# Fitting a helical minibinder to a Bacillaceae hydrolase

The target, a Bacillaceae hydrolase or possibly one domain of it: MEKQVYTVSVAKREINANESNSPFEFRVVATEEEIDILREMFHLLDSHTFDTFVRAHVPFLQYHEDRENDQYDRQMIHIYGYIEQIGDERTREHIHSMNLSGG

The starting minibinder, 94 residues long: SIIAAAKAGLRYVRRYERSDSALDKAAANLLKLAFLFIVEAKERYEELANSEDEDEEELEEAREELLYYVERFQHIFRLFRRRVKRRLKKEKKQ

The two are predicted to dock like this:
């Protein structure tokens, strides 16, 4: 259960053990188990069923209602929240700046 | 059935949705999402299987998607069960 450094790209849905200088990547310090969960989070985003499911519900359901289909928003919140918890301080500050733009 | 088994597993992990452990919380929430995908994929498969005008290729694709989400759910659940077992083992030794 030893922690190692990984670089995460949410846009590319990639996790690498190599460091990167890209400003849109996140640095996390995590165990293999924690990374496996992040990989599974990305697997669910890559599915055709996820895209179809979200498209079918988003135009009908308003964005702010908890009972309606908000799986895409919940999954993105879960991903960024998880990365924040296992990320370094720079990653945490970066994710906080993304949230402050909406309120 | 697949739905009943997944539902039982999900009920077991539901209390960890607000856990202090980042891994336990993430795994529990991810299982909830994966369960919803299983339900949706199963409903789509059954609709296609019961259609008079079913496309055999589309039906097979729906079956493959259903199996994919079941596999994702099982993998995440195995990771979660291993952590719970280790935690309970530690508590017994205290």
């Amino acid at each position: 259960m030893e922690k190692q450094v990984y670089t995460v790209s949410v846009a590319k849905r990639e996790i690498n053990a190599n460091e990167s200088n890209s400003p849109f990547e996140f640095r996390v310090v995590a165990t293999e188990e924690e990374i496996d969960i992040l990989r599974e989070m990305f697997h669910l985003l890559d599915s055709h069923t996820f895209d179809t499911f979200v498209r079918a519900h988003v135009p009908f359901l308003q964005y702010h209602e908890d009972r309606e289909n908000d799986q895409y928003d919940r999954q993105m919140i879960h991903i960024y929240g998880y990365i924040e918890q296992i990320g370094d301080e720079r990653t945490r500050e970066h994710i906080h700046s993304m949230n402050l733009s909406g309120g | 059935s697949i739905i009943a088994a997944a539902k039982a597993g999900l009920r077991y992990v539901r209390r960890y949705e607000r856990s202090d452990s980042a891994l336990d919380k993430a795994a529990a929430n991810l299982l909830k999402l994966a369960f919803l995908f299983i339900v949706e994929a199963k409903e789509r498969y059954e609709e296609l299987a019961n259609s008079e005008d079913e496309d055999e290729e589309e039906l097979e694709e729906a079956r493959e998607e259903l199996l994919y989400y079941v596999e994702r759910f099982q993998h995440i659940f195995r990771l979660f069960r291993r952590r719970v077992k280790r935690r309970l083992k530690k508590e017994k030794k205290q």

The site is mostly helical, with the target's acidic Glu33 and Glu40 beside its hydrophobic Ile37, Met41, Leu44 and Phe50. The binder's second helix presents Leu23, Leu30, Leu33 and Phe37, while its third pairs Arg72, Arg83 and Arg86 with the acids.

All structures and binding outcomes here are predicted rather than measured. Each mutant is made from the best design so far, called the template, and compared with it. Residues are the binder's unless assigned to the target.

## 1. Position 30

Q: What does leucine 30 to phenylalanine do?

A: Computed binding goes down. Leu30 rests against target Glu40, Met41 and Leu44, and the mutant cannot be placed reliably. The rigid ring may suit this spot less well.

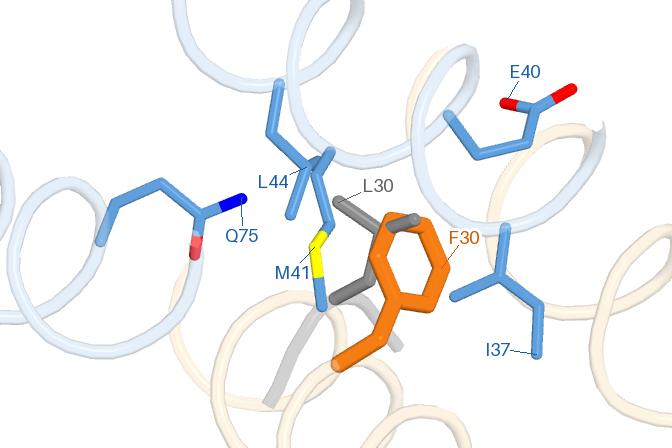
Leucine 30 (gray) to phenylalanine (orange), with target residues including Glu40, Met41 and Leu44 in blue. Dashes in these pictures mark polar contacts in a single prediction; only those that persist from model to model count as bonds in the text.

## 2. Positions 23 and 72

Q: What follows from leucine 23 to isoleucine with arginine 72 to glycine?

A: A large predicted loss, with no trustworthy pose. In the template, Leu23 touches target Glu33, Glu34 and Ile37, and Arg72 forms a salt bridge with target Glu40. Glycine removes that charge and may loosen the helix, but either mutation could contribute.

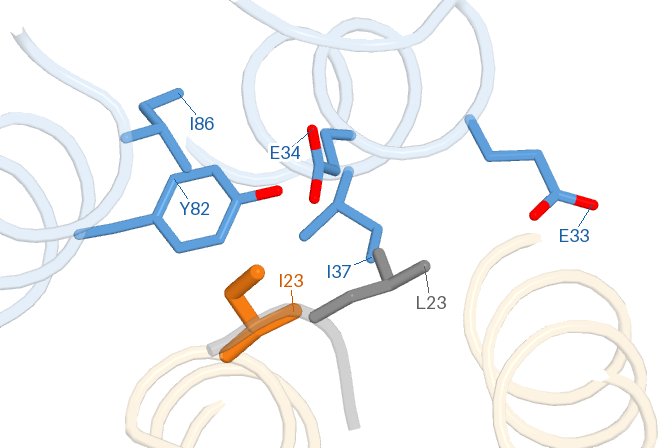
Leucine 23 to isoleucine, near target Glu33, Glu34 and Ile37.

## 3. Position 29

Q: How does asparagine 29 to histidine fare?

A: Computed binding goes up, making this the template. Asn29, on the second helix, only grazes target His78. Histidine packs against that residue and hydrogen-bonds to target Gln75, so a polar ring seems to offer both surface and a bonding partner.

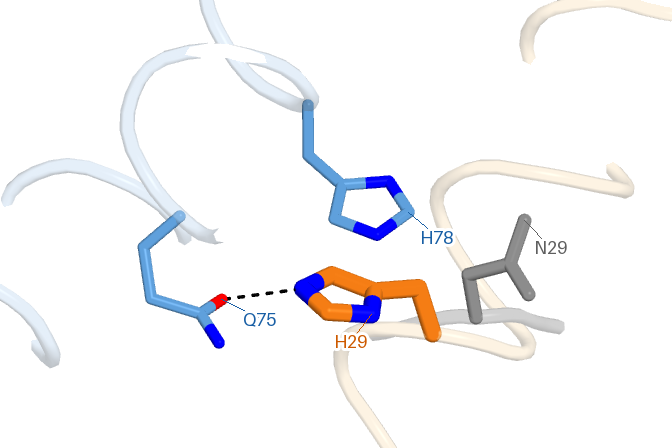
Asparagine 29 to histidine, beside target Gln75 and His78.

## 4. Positions 9, 68 and 92

Q: What about glycine 9 to alanine, tyrosine 68 to tryptophan and lysine 92 to alanine?

A: The predicted gain is large, and all three are kept. Trp68 lies against target His43, which tyrosine hardly reaches, and His75 and Leu79 pick up target Asp36. Positions 9 and 92 make no lasting contact, though Ala9 may steady the first helix. The broader ring is a plausible cause but is not tested alone.

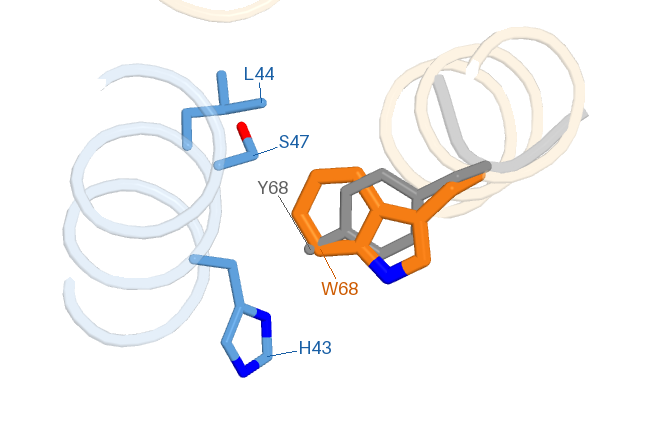
Tyrosine 68 to tryptophan near target His43, Leu44 and Ser47, with the old binder laid onto the new pose.

## 5. Positions 22, 66 and 69

Q: What comes of alanine 22 to proline, leucine 66 to tyrosine and tyrosine 69 to valine?

A: Computed binding falls. Pro22 keeps alanine's contact with target Gln85, and position 66 stays off the interface. Val69 gives up tyrosine's packing on target Ser47, while Arg83 loses its salt bridge to target Glu33. No single mutation can be blamed.

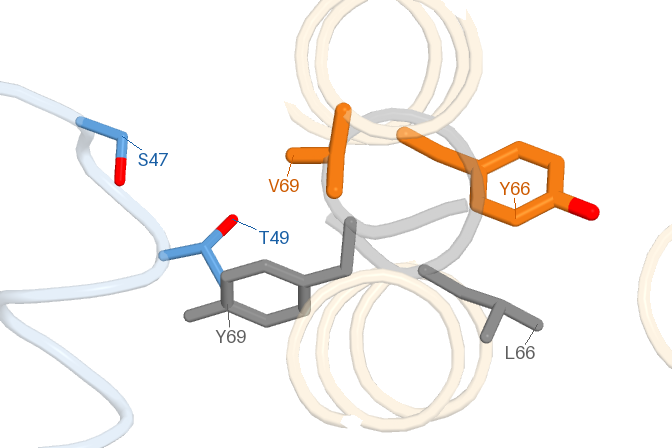
Tyrosine 69 to valine and leucine 66 to tyrosine, with target Ser47 and Thr49.

## 6. Positions 22 and 24

Q: And alanine 22 to proline with aspartate 24 to leucine?

A: This pair brings a predicted gain and joins the template. Pro22 touches target Tyr82 as well as Gln85, while position 24 has no steady partner before or after. Proline is often tolerated near the start of a helix, so it may add packing at little cost.

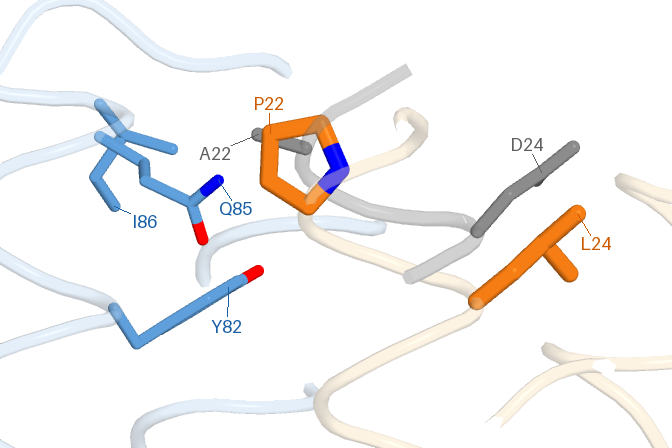
Alanine 22 to proline and aspartate 24 to leucine, with target Tyr82 and Gln85.

## 7. Position 75

Q: What is the effect of histidine 75 to threonine?

A: Computed binding holds about level, and the template stays. Both side chains lean on target Glu40, suggesting that this contact needs no ring.

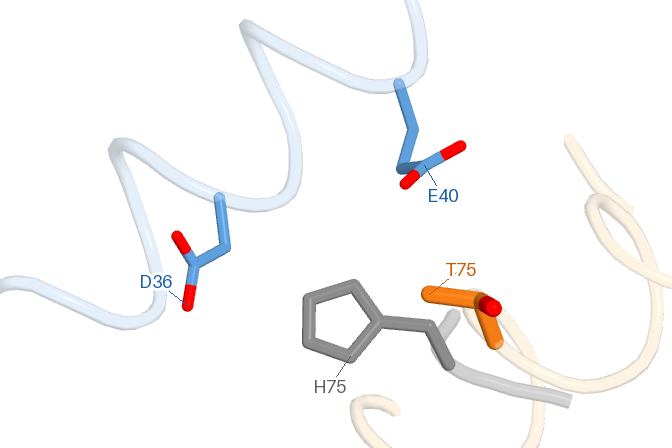
Histidine 75 to threonine, beside target Asp36 and Glu40.

## 8. Position 82

Q: How does arginine 82 to glutamate turn out?

A: The prediction hardly moves. The salt bridge to target Glu33 disappears, perhaps cheaply because Arg83 and Arg86 also serve that acid.

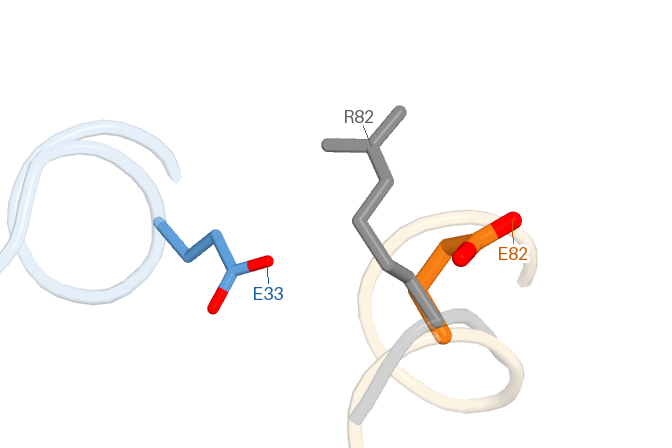
Arginine 82 to glutamate, with target Glu33.

## 9. Positions 68, 79 and 83

Q: What do tryptophan 68 to valine, leucine 79 to lysine and arginine 83 to glutamate do together?

A: They give a predicted loss. Val68 no longer reaches target His43, and Glu83 forfeits the salt bridge to target Glu33. Lys79 forms salt bridges with target Glu33 and Asp36, where leucine only packs, but these apparently cannot compensate.

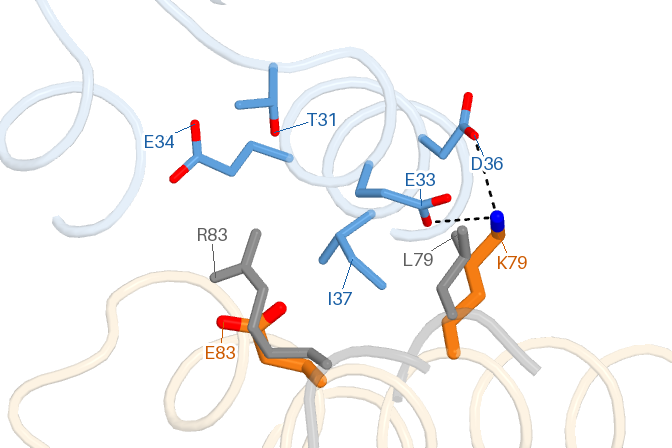
Leucine 79 to lysine and arginine 83 to glutamate, near target Glu33, Asp36 and Ile37.

## 10. Positions 37, 69 and 88

Q: What happens with phenylalanine 37 to leucine, tyrosine 69 to valine and leucine 88 to glutamate?

A: Computed binding rises, and all three carry forward. Leu37 keeps target Leu44, Thr49 and Phe50 and trades target Ser47 for Phe53. Val69 still touches target Thr49 but loses tyrosine's hydrogen bonds to it, while Glu65 gains one to target His48. Position 88 stays off the interface. Smaller side chains may let this end settle differently. Val69 also appears in losing mutant 5, so it guarantees no gain.

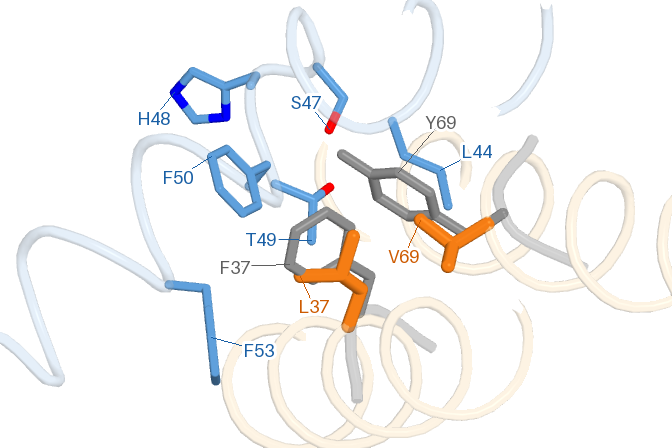
Phenylalanine 37 to leucine and tyrosine 69 to valine, with target Leu44, Thr49, Phe50 and Phe53.

## 11. Position 33

Q: What does leucine 33 to valine do?

A: There is no clear predicted change. Leucine meets target Leu44, Phe50 and Gln75, whereas the shorter valine only brushes the last. The contacts do not explain this tolerance.

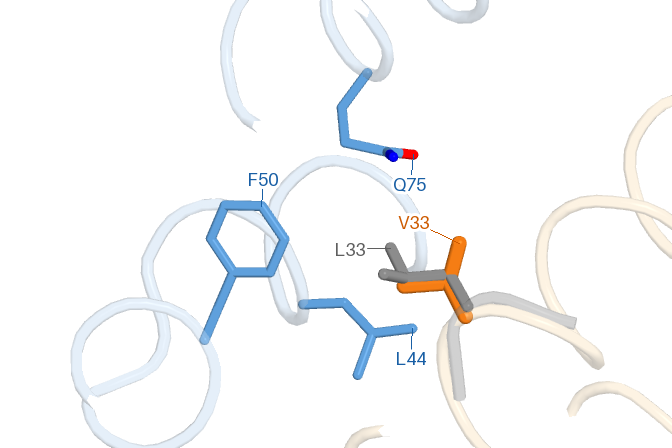
Leucine 33 to valine, near target Leu44, Phe50 and Gln75.

## 12. Positions 76 and 83

Q: How about isoleucine 76 to threonine with arginine 83 to glutamine?

A: Computed binding is about the same. Thr76 keeps little of the packing on target Glu40, and Gln83 drops the salt bridges to target Glu33 and Glu34. A new hydrogen bond from His75 to target Asp36 may offset this.

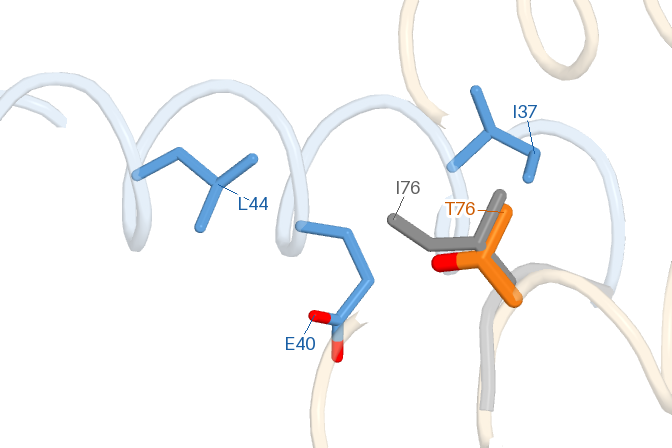
Isoleucine 76 to threonine, beside target Ile37, Glu40 and Leu44.

## 13. Positions 30, 33 and 82

Q: What follows from leucine 30 to phenylalanine, leucine 33 to glutamate and arginine 82 to lysine?

A: Computed binding drops. Phe30 keeps leucine's partners, Glu33 exchanges hydrophobic packing for polar bonds to target Gln71 and Arg74, and Lys82 has no steady contact. Leu36 and Leu37 lose target Phe53, and binder Glu40 nears the like-charged target Glu68. Phe30 is a suspect, given its predicted loss alone in mutant 1.

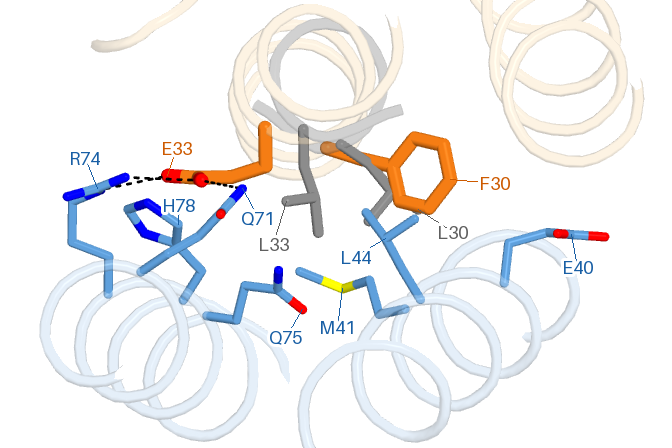
Leucine 33 to glutamate and leucine 30 to phenylalanine, with target Met41, Leu44, Gln71 and Arg74.

## 14. Position 29

Q: How does histidine 29 to arginine compare?

A: It shows neither a predicted gain nor a loss. Arginine lacks histidine's hydrogen bonds to target Gln75 and His78 but still lies against the latter. Packing may therefore matter more here than hydrogen bonding.

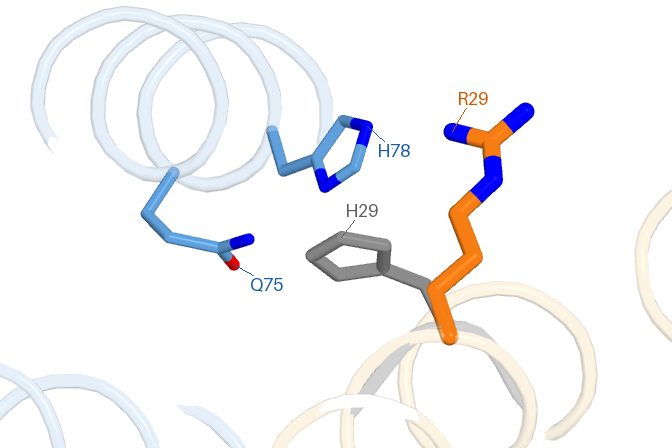
Histidine 29 to arginine, beside target Gln75 and His78.

## 15. Position 27

Q: What comes of alanine 27 to serine?

A: Computed binding is essentially unchanged. Both small side chains only skim target Ile37, so the added hydroxyl probably has little to disturb.

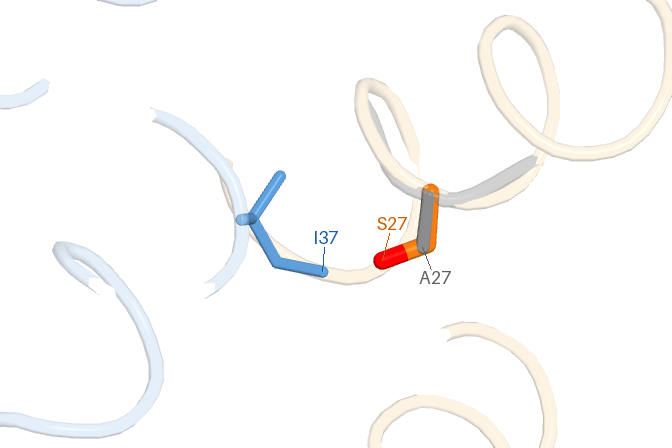
Alanine 27 to serine, near target Ile37.

## 16. Positions 37, 65 and 83

Q: What about leucine 37 to phenylalanine, glutamate 65 to leucine and arginine 83 to glycine?

A: The result is a predicted loss. Phe37 lets go of target Thr49 and Phe53, Leu65 cannot keep the hydrogen bonds to target His48 and Thr49, and Gly83 offers no charge to target Glu33 and Glu34. Any of these could contribute.

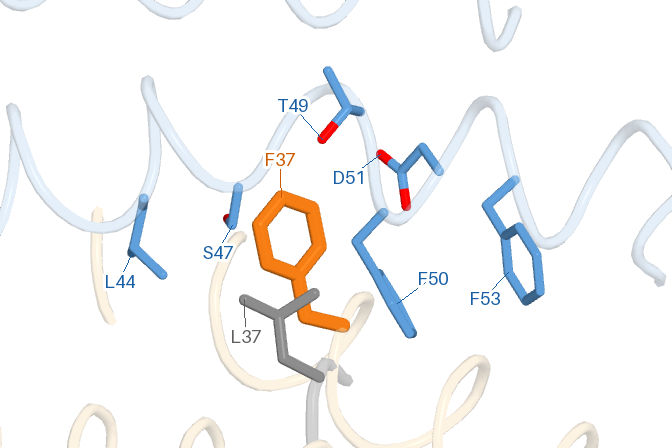
Leucine 37 to phenylalanine, with target Leu44, Thr49, Phe50 and Phe53.

## 17. Positions 36, 40 and 82

Q: How do leucine 36 to alanine, glutamate 40 to asparagine and arginine 82 to lysine fare?

A: They leave computed binding about level. Binder positions 36 and 40 still touch target Phe53, which seems to accept varied partners. Lys82 turns a faint contact with target Glu33 into a salt bridge.

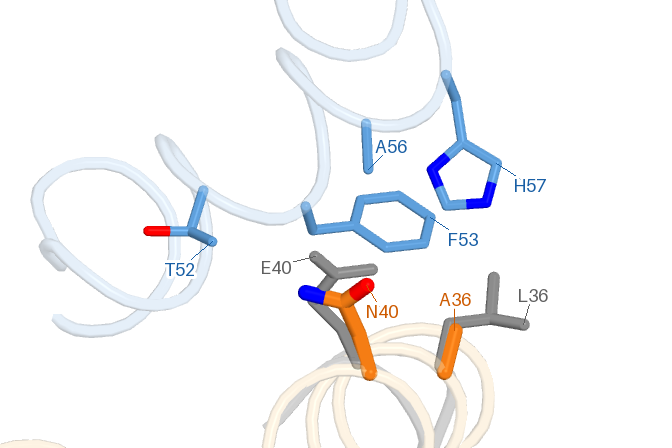
Glutamate 40 to asparagine and leucine 36 to alanine, near target Thr52, Phe53 and Ala56.

## 18. Positions 76 and 86

Q: What happens with isoleucine 76 to glutamate and arginine 86 to aspartate?

A: Computed binding goes down sharply, and no dependable complex emerges. In the template, Ile76 rests on target Glu40 and Arg86 pairs with target Glu33. Each mutation would set acid against acid, making repulsion a likely cause.

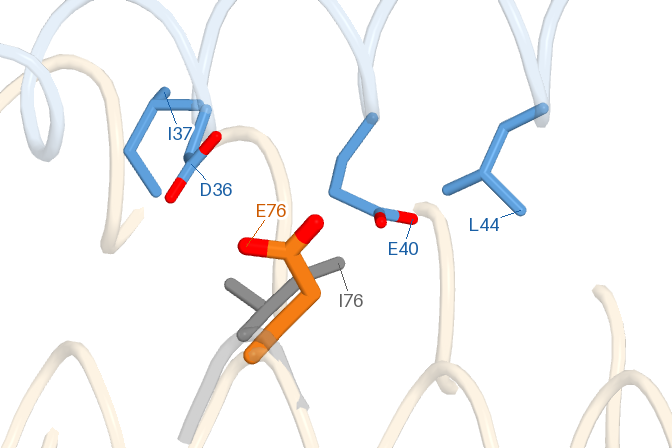
Isoleucine 76 to glutamate near target Asp36 and Glu40, with the mutant laid onto the template's pose.

## 19. Positions 33 and 76

Q: What do leucine 33 to methionine and isoleucine 76 to phenylalanine do?

A: The pair gives a predicted loss. Both keep their old partners, with Met33 adding target Met41 and Phe76 adding target Ile37. However, Pro22, Leu23 and Val69 lose target Tyr82, Ile37 and Thr49 respectively. Extra bulk in the middle may disturb both ends of the interface.

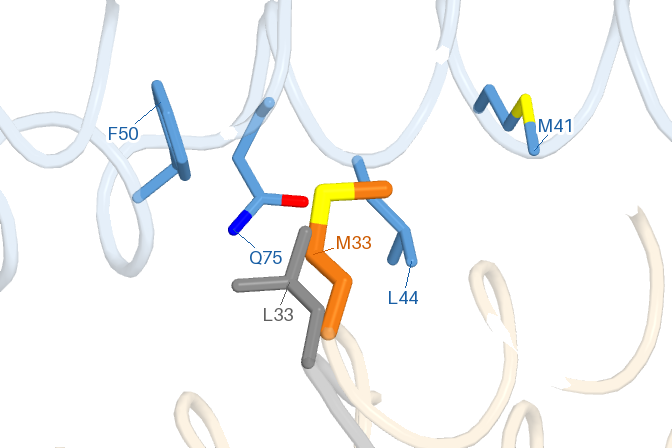
Leucine 33 to methionine, with target Met41, Leu44, Phe50 and Gln75.

## What the target wants

The best design is mutant 10, with a confidently modelled interface and a large predicted gain over the start. It carries Ala9, Pro22, Leu24, His29, Leu37, Trp68, Val69, Glu88 and Ala92.

Its sequence: SIIAAAKAALRYVRRYERSDSPLLKAAAHLLKLAFLLIVEAKERYEELANSEDEDEEELEEAREELLWVVERFQHIFRLFRRRVKRREKKEAKQ

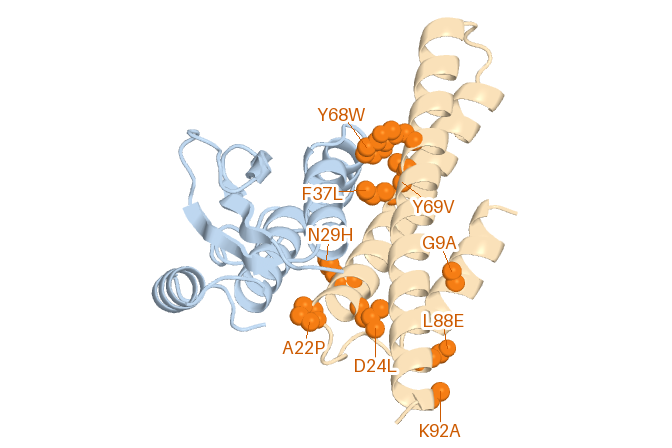
The final complex, with the target pale blue, the binder pale orange and side chains that differ from the start as orange spheres.

On the second helix, the predictions favor medium-sized aliphatic side chains: Leu23, Leu30, Leu33 and Leu37 cover the target's hydrophobic stretch from Ile37 to Phe53. Position 29 does best with a side chain that reaches target His78, either histidine or arginine. Pro22 by target Tyr82 and Trp68 on target His43 also belong to the favored design, though each arrives with other mutations.

On the third helix, the predictions favor positive charge facing the target's acids, with Arg72 at target Glu40 and Arg83 and Arg86 at target Glu33. Glu65 supplies hydrogen bonds to target His48 and Thr49. Positions 27, 36, 40, 75 and 82 accept some variation, and Val33, or Thr76 with Gln83, is tolerated.

The predictions argue against phenylalanine at 30. From combined mutations only, they also discourage glycine at 72 or 83, added bulk at 33 and 76 together, and acidic side chains at 76, 83 or 86, where the target is already negatively charged.